The target is a type II toxin-antitoxin system RelE/ParE family toxin from Leucothrix. Its sequence is:
MEVRFTTPALTDLEELRSYLSTRSPSGLANVIRDIEATVKEIPGSINKGLRTPRDDVWEKISPKYQYRIPYYVRENIVYVLRVYHPRREPLNYEDIVNLT
The binder is a small helical protein of 76 residues, and it starts as:
QSEDEEEAEEFFAFLDELIEEARENREAIGEMMEKAEKRYKKLRKKAKANGNEEVDIELQAYFKLFKWILEAIAAQ

Structure prediction before any mutation:
């Protein structure tokens, strides 16, 4: 099943890259791995994640960094709507390197 | 800072430049992907040979992000 990032999700990814790439390249790498693993599980998963106010939209939460990933599926394509952390300040570099 | 780390940082800056160019020149995205992938593979091979596992992981994650961004730009 193909995965596509919508324009708002692309904006979220670019903001994440812009903030972390010079501050913590290893932290950015760890966050991207966490997001990728979460997105790869959406196809075929029985557990769709959290319900949202929309019937056709579900939300996964990345396990390590707690990014929220609302998505919908249409015509065998996963559409990622956002990649965001709604209640946190920008990531602290110490927090990113402490993965345990 | 090791040589592999410096080269990875230079590559990440190069990817950032390509992302900015892609917004203005969508027709060149295929060439940008090919160029970036060729350099990516070379850097991974060197990092693996030197036992720089952390650098190899960073290269993989950064290149994945780069592809997501360019594919999204191309789809706009």
């Amino acid at each position: 099943m193909e995965v596509r990032f919508t324009t708002p999700a692309l904006t979220d990814l670019e903001e994440l890259r812009s903030y972390l790439s010079t501050r913590s390249p290893s932290g950015l790498a760890n966050v991207i791995r966490d997001i990728e693993a979460t997105v790869k599980e959406i196809p075929g998963s029985i557990n769709k994640g959290l319900r949202t106010p929309r019937d056709d939209v579900w939300e996964k939460i990345s396990p390590k960094y707690q990014y929220r990933i609302p998505y919908y599926v249409r015509e065998n394509i996963v559409y990622v709507l956002r990649v965001y952390h709604p209640r946190r300040e920008p990531l602290n570099y110490e927090d990113i390197v402490n993965l345990t | 800072q090791s040589e592999d780390e410096e080269e990875a940082e230079e590559f990440f800056a190069f990817l950032d430049e390509l992302i900015e160019e892609a917004r203005e020149n969508r027709e060149a995205i295929g060439e940008m992907m090919e160029k970036a992938e060729k350099r990516y593979k070379k850097l991974r091979k060197k990092a693996k040979a030197n036992g720089n596992e952390e650098v190899d992981i960073e290269l993989q994650a950064y290149f994945k992000l780069f592809k997501w961004i360019l594919e999204a730009i191309a789809a706009q």
Every structure and every outcome below is computed from predicted models, not measured, so whether any of these designs really binds is unknown.

The first variant carries D16N, E54A and L65E on the starting design, and the predicted effect is strongly negative. In the parent sequence, D16 on the binder's first helix forms a salt bridge with the target's R17, while L65 on the third helix lies against the target's L13, R17, L28 and I32. E54 only grazes the target's S26. The variant yields no trustworthy placement, so its new contacts cannot be read. A charged E65 probably suits that largely greasy pocket poorly, but the three substitutions are not separated. The starting design remains the parent.

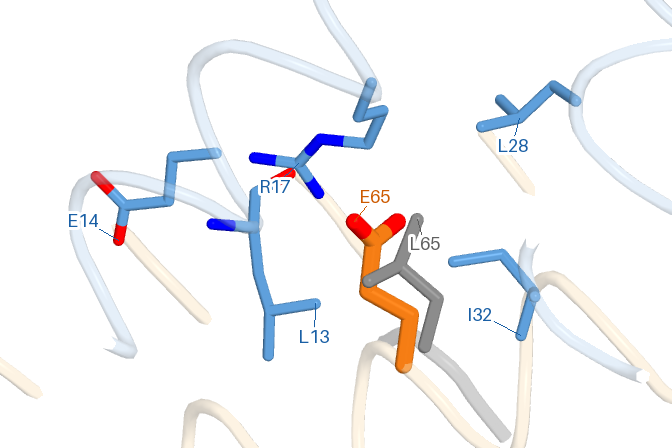
L65E, with the old side chain in gray, the new one in orange and the target's L13, E14, R17, L28 and I32 in blue. These views use one predicted model apiece and draw its polar contacts as dashes; the discussion ignores those that don't recur across predictions.

Next comes W68V alone, again on the starting design, and it is predicted to be severely damaging. W68 sits on the third helix, where its broad aromatic ring touches the target's F5, L13, I32, I35 and E36. Valine is also hydrophobic but far smaller, so the likely problem is lost contact area rather than lost greasiness. Because nothing else changes, the effect belongs to this position. The parent sequence is unchanged.

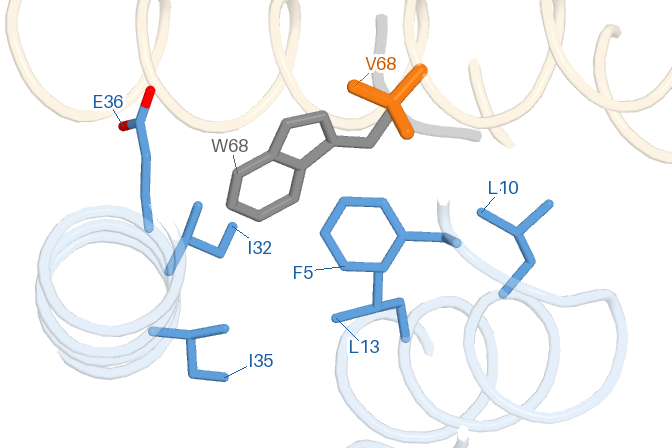
W68V, drawn with the target's F5, L10, L13, I32, I35 and E36.

The next variant combines R23G, W68T and A72S. The predicted effect is again strongly negative, and the starting design stays the parent. There, R23 on the first helix pairs with the target's E14, although it also lies near the like-charged R17. W68 fills the area just described, and A72, further along the third helix, rests on the target's L10. Threonine is small and partly polar, a plausible weakness at 68, but the set does not show how much each substitution contributes.

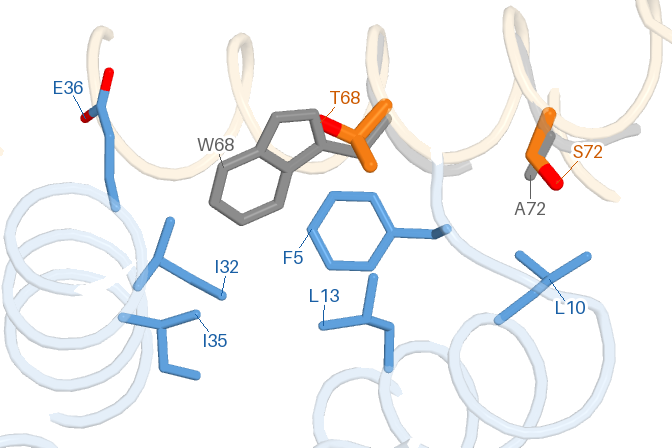
W68T and A72S, laid onto the earlier design's pose, with the target's F5, L10, L13, I32, I35 and E36.

Y62I, L65F and I69V are then made together on the starting design; all three are hydrophobic replacements on the third helix. The combination is predicted to be severely damaging. Y62 had touched the target's S21 and L28, L65 the L13, R17, L28 and I32 group, and I69 the target's L10 and E14. Greasiness is largely kept, so a change of shape or size is the likelier issue, though the model places the variant too uncertainly to show where. The parent sequence does not move.

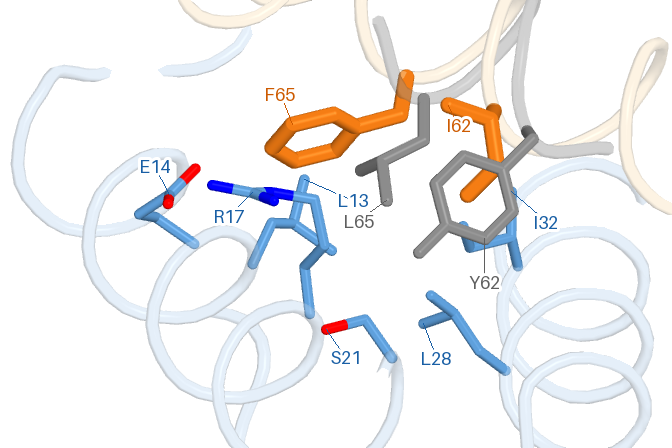
L65F and Y62I, beside the target's L13, E14, R17, S21, L28 and I32.

L65F returns in the next variant, now with I19M and I57A, on the same parent. The predicted effect is strongly negative once more. In the parent sequence I19, on the first helix, leans on the target's R17, and I57, near the start of the interface on the third helix, covers the target's R33. Alanine at 57 offers much less surface for that contact, which may contribute. Phenylalanine at 65 has now failed in two combinations, yet never alone, so suspicion is fair and proof is lacking. The starting design is kept.

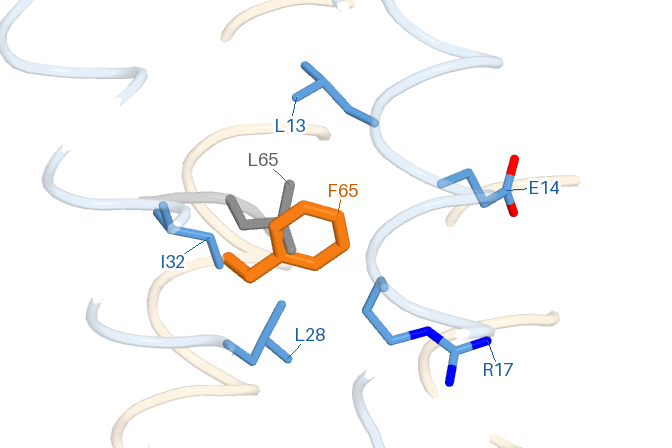
L65F, shown with the target's L13, E14, R17, L28 and I32.

D16E, E58A and Y62H follow, still on the starting design, and together they are predicted to be severely damaging. D16E keeps the negative charge that faces the target's R17 but lengthens the side chain. E58 had lain against the target's A29, and Y62 against S21 and L28. Histidine is smaller and more polar than tyrosine, a possible handicap beside L28. No reliable placement emerges, so the three effects stay entangled and the parent stands.

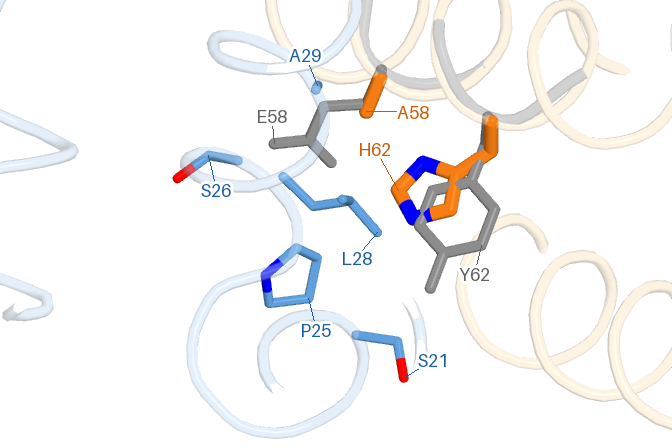
Y62H and E58A, laid onto the earlier design's pose, with the target's S21, P25, S26, L28 and A29.

In the next variant D16Q is paired with E58I on the starting design. The predicted effect is negative, though less severe than in the variants before it. Q16 now makes only slight contact with the target's R17, and the salt bridge is gone. I58 brushes the target's S26 and A29, while the binder's F12 newly rests on R17. Losing the negative charge at 16 is a reasonable explanation, but the pair does not isolate it. The starting design continues as parent.

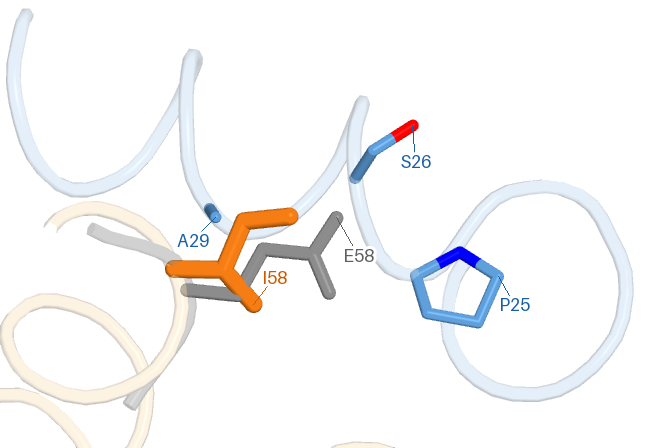
E58I, near the target's P25, S26 and A29.

A61W and L65I are tried next on the starting design, and the predicted effect is strongly negative. A61 is a small residue on the third helix, touching the target's A29 and I32; L65 is its neighbor one helical turn on. Tryptophan is far bulkier than alanine and may not fit where A61 sat. Isoleucine at 65 is close to leucine in size and greasiness, so its share is hard to judge. The parent sequence is retained.

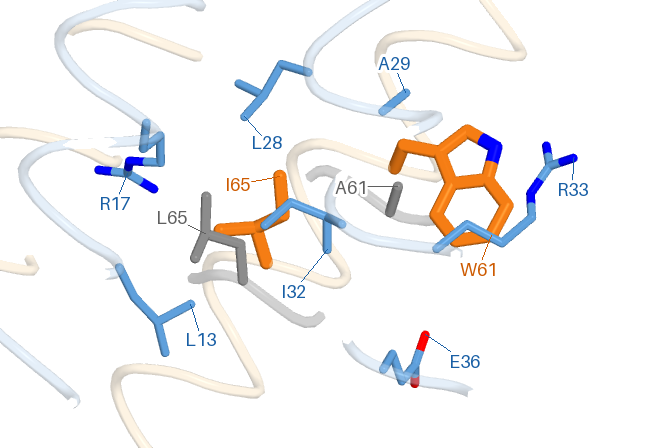
L65I and A61W, with the target's L13, R17, L28, A29, I32, R33 and E36.

The following variant brings E27K, E58I and K64I to the starting design. It is predicted to be highly advantageous, and it becomes the new parent. Residue 27, on the second helix, has no steady target contact before or after. I58 now lies on the target's P25 and S26. K64 had paired with the target's E36; I64 gives up that salt bridge but still covers I32 and E36. F12 also gains contacts with R17 and S21, including a hydrogen bond from its backbone to R17. Added hydrophobic surface at 58 and 64 plausibly helps, but no single substitution can claim the gain.

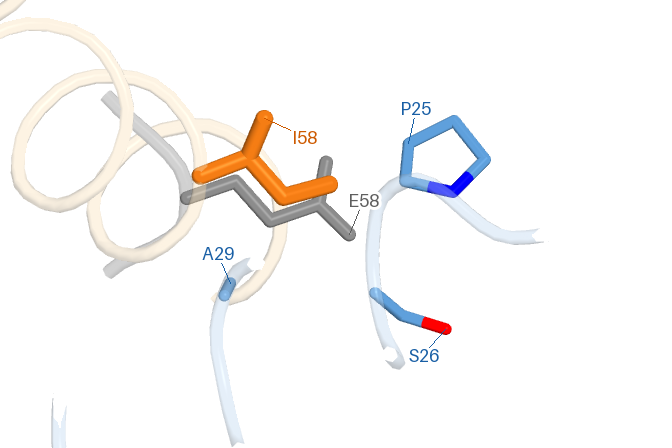
E58I, drawn with the target's P25, S26 and A29.

A72R is placed alone on this new parent, and it is predicted to be severely damaging. A72 had touched the target's F5 and L10. R72 reaches more partners: its side chain hydrogen-bonds to T7 and to the backbone of F5 and T100, and still meets L10. Yet the whole pose shifts, and F12 loses its contacts with R17 and S21. A large, charged side chain seems too much for this small site, whatever new bonds it makes. The parent is unchanged.

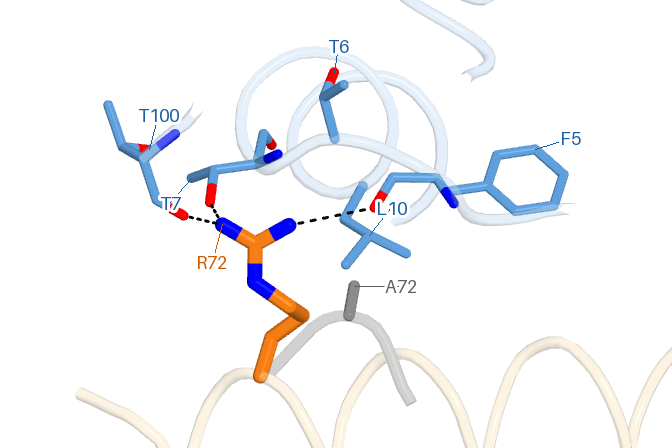
A72R, with the target's F5, T6, T7, L10 and T100.

I57K and I64E are then introduced together on the same parent, with a negative predicted effect. K57 remains against the target's R33. E64 still touches the target's E36, but now sets one negative charge near another, a likely source of repulsion. New contacts appear elsewhere, including a hydrogen bond from Q60 to R33, without rescuing the prediction. The parent sequence still has isoleucine at both positions.

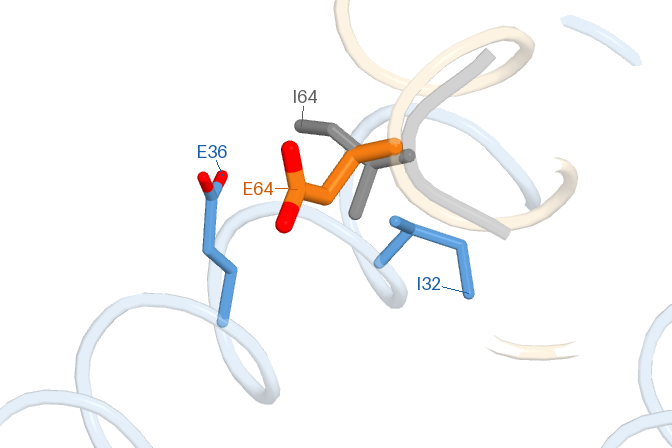
I64E, beside the target's I32 and E36.

D16M and I73R come next on that parent, and the pair is predicted to be severely damaging. M16 has no steady contact with the target, so the salt bridge to R17 disappears; R23 also loses its pairing with E14. I73 had only skimmed L10, and R73 finds no lasting partner. Methionine carries no charge to answer R17, which fits the result, although I73R may share the blame. The parent remains in place.

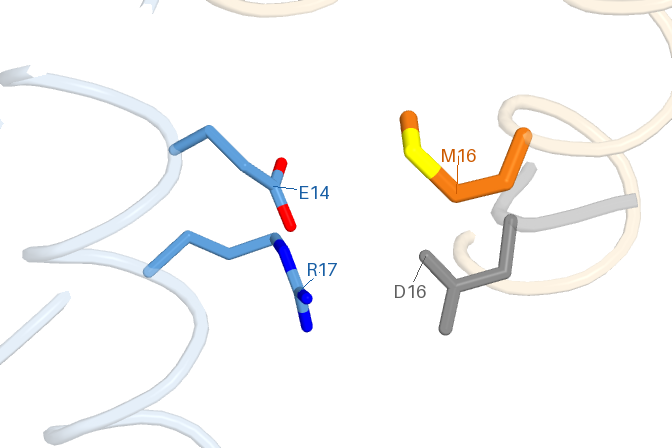
D16M, with the target's E14 and R17.

A61G and A75H are now made on the same parent. The predicted effect is positive, and the variant becomes the parent for what follows. G61 loosens its hold on the target's A29 and I32, while H75, near the end of the third helix, gains contact with the target's R4. The hydrogen bond from Q76 to T7 is lost. The new contact at 75 may compensate for what is given up, but the two substitutions are never tested apart.

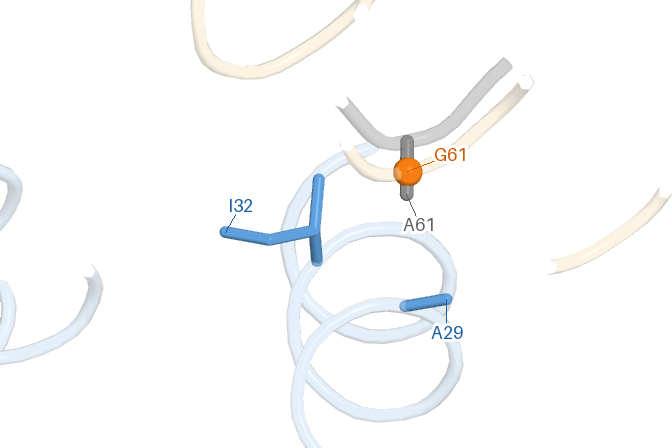
A61G, near the target's A29 and I32.

D16Q now appears by itself on the updated parent, and is predicted to be severely damaging. Q16 does not lose the target's R17: it hydrogen-bonds to it and lies against it. What is missing is the negative charge, and so the salt bridge, suggesting that a neutral polar contact is a poor substitute here. The contacts alone do not explain why the drop is so large. D16 stays in the parent sequence.

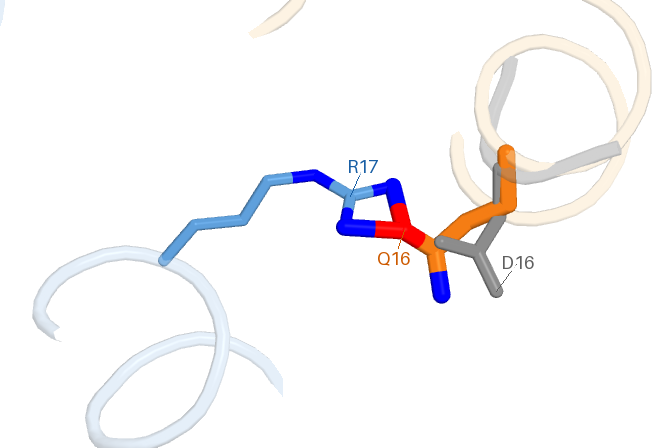
D16Q, facing the target's R17.

I58N and I69Y are combined on the same parent, and the predicted effect is negative. N58 makes only light contact with the target's P25, S26 and A29, whereas Y69 still covers L10 and E14. Y62 gains a hydrogen bond to R17 but leaves L28, and F12 loses R17 and S21. Polar asparagine is probably a weaker match than isoleucine beside P25, though the pair leaves the cause open. The parent sequence is kept.

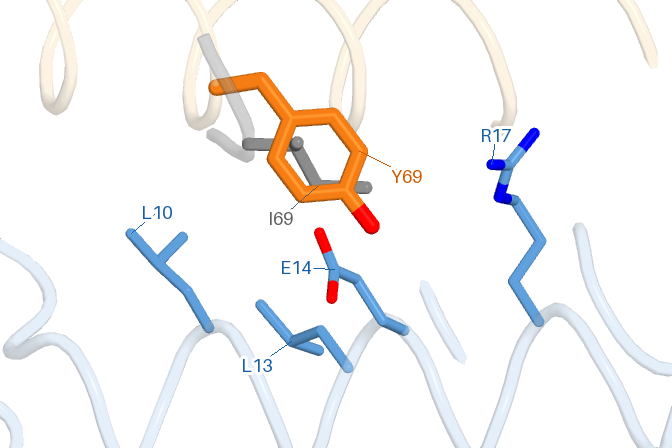
I69Y, with the target's L10, L13, E14 and R17.

F12I is a single substitution on the first helix of that parent, and it is predicted to be advantageous. It is carried forward. F12 had rested on the target's R17 and S21; the smaller I12 only just meets S21. Meanwhile Y62 gains a hydrogen bond to S21 and contact with P25. Trimming the aromatic ring may let Y62 settle better, but that is a tentative reading, since the direct contacts at 12 actually shrink.

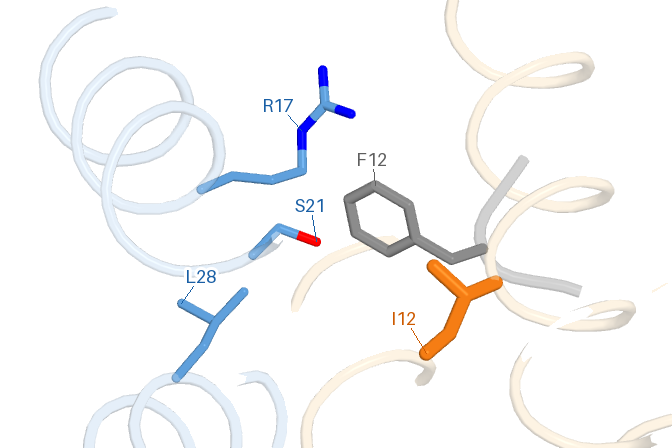
F12I, drawn with the target's R17, S21 and L28.

I58V and Q60Y are then tried on this newest parent. Together they are predicted to be tolerated, with essentially no change. V58 keeps the target's S26 but gives up P25, while Y60 covers R33 and E36 and hydrogen-bonds to E36. A smaller greasy contact and a larger aromatic one may offset each other. With no clear gain, the parent is not replaced.

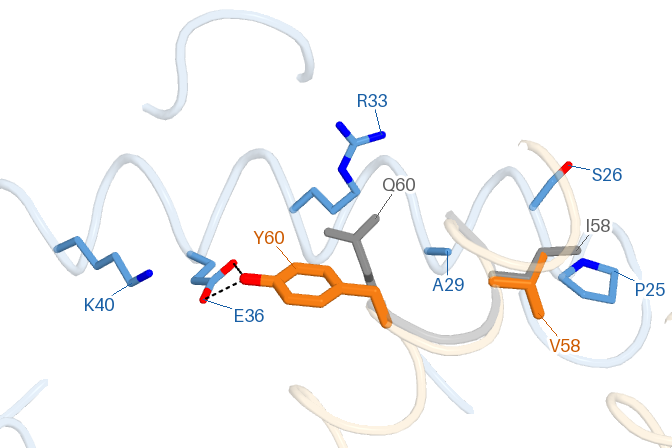
I58V and Q60Y, with the target's P25, S26, A29, R33, E36 and K40.

The best design overall is therefore the F12I variant, which also carries E27K, E58I, K64I, A61G and A75H. It is predicted to be far better than the starting design, with a confidently modelled interface:
QSEDEEEAEEFIAFLDELIEEARENRKAIGEMMEKAEKRYKKLRKKAKANGNEEVDIILQGYFILFKWILEAIAHQ

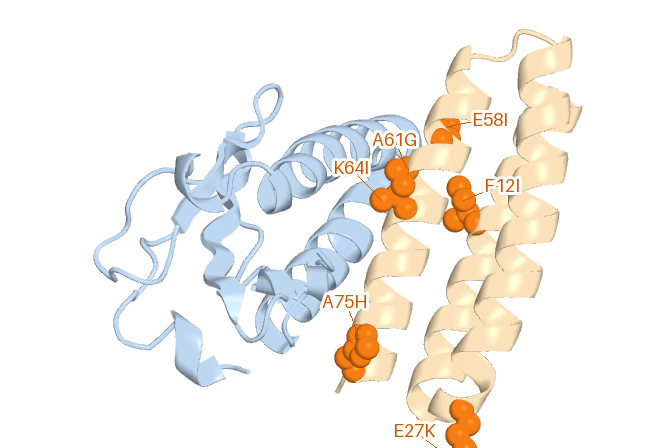
The whole final complex, with the target in pale blue, the binder in pale orange and the side chains that differ from the start as orange spheres.

For this target, the predictions favor a binder whose third helix presents a hydrophobic face, with charge held at its edge. W68 has the clearest support: it needs a broad aromatic side chain over F5, L13, I32 and I35, and valine alone is predicted to be damaging. L65 is best left as leucine against L13, L28 and I32, though its replacements were only tested in company. Position 72 wants to stay small beside L10, and arginine there should be avoided. At 16, aspartate facing R17 is favored; neutral glutamine fails even alone, and the longer glutamate is unproven because it came with other changes. R23, opposite E14, is worth keeping on similar but weaker evidence.

Around the edges, 58 appears to suit a hydrophobic side chain near P25 and S26, with valine tolerated in combination. Position 64 favors isoleucine over I32 and E36, and a negative charge there is best avoided. Isoleucine is preferred to phenylalanine at 12. Glycine at 61 and histidine at 75, near R4, are supported only as a pair. Above all, more contacts do not guarantee a better prediction: R72 gains hydrogen bonds and fares badly, while I12 touches less and fares well.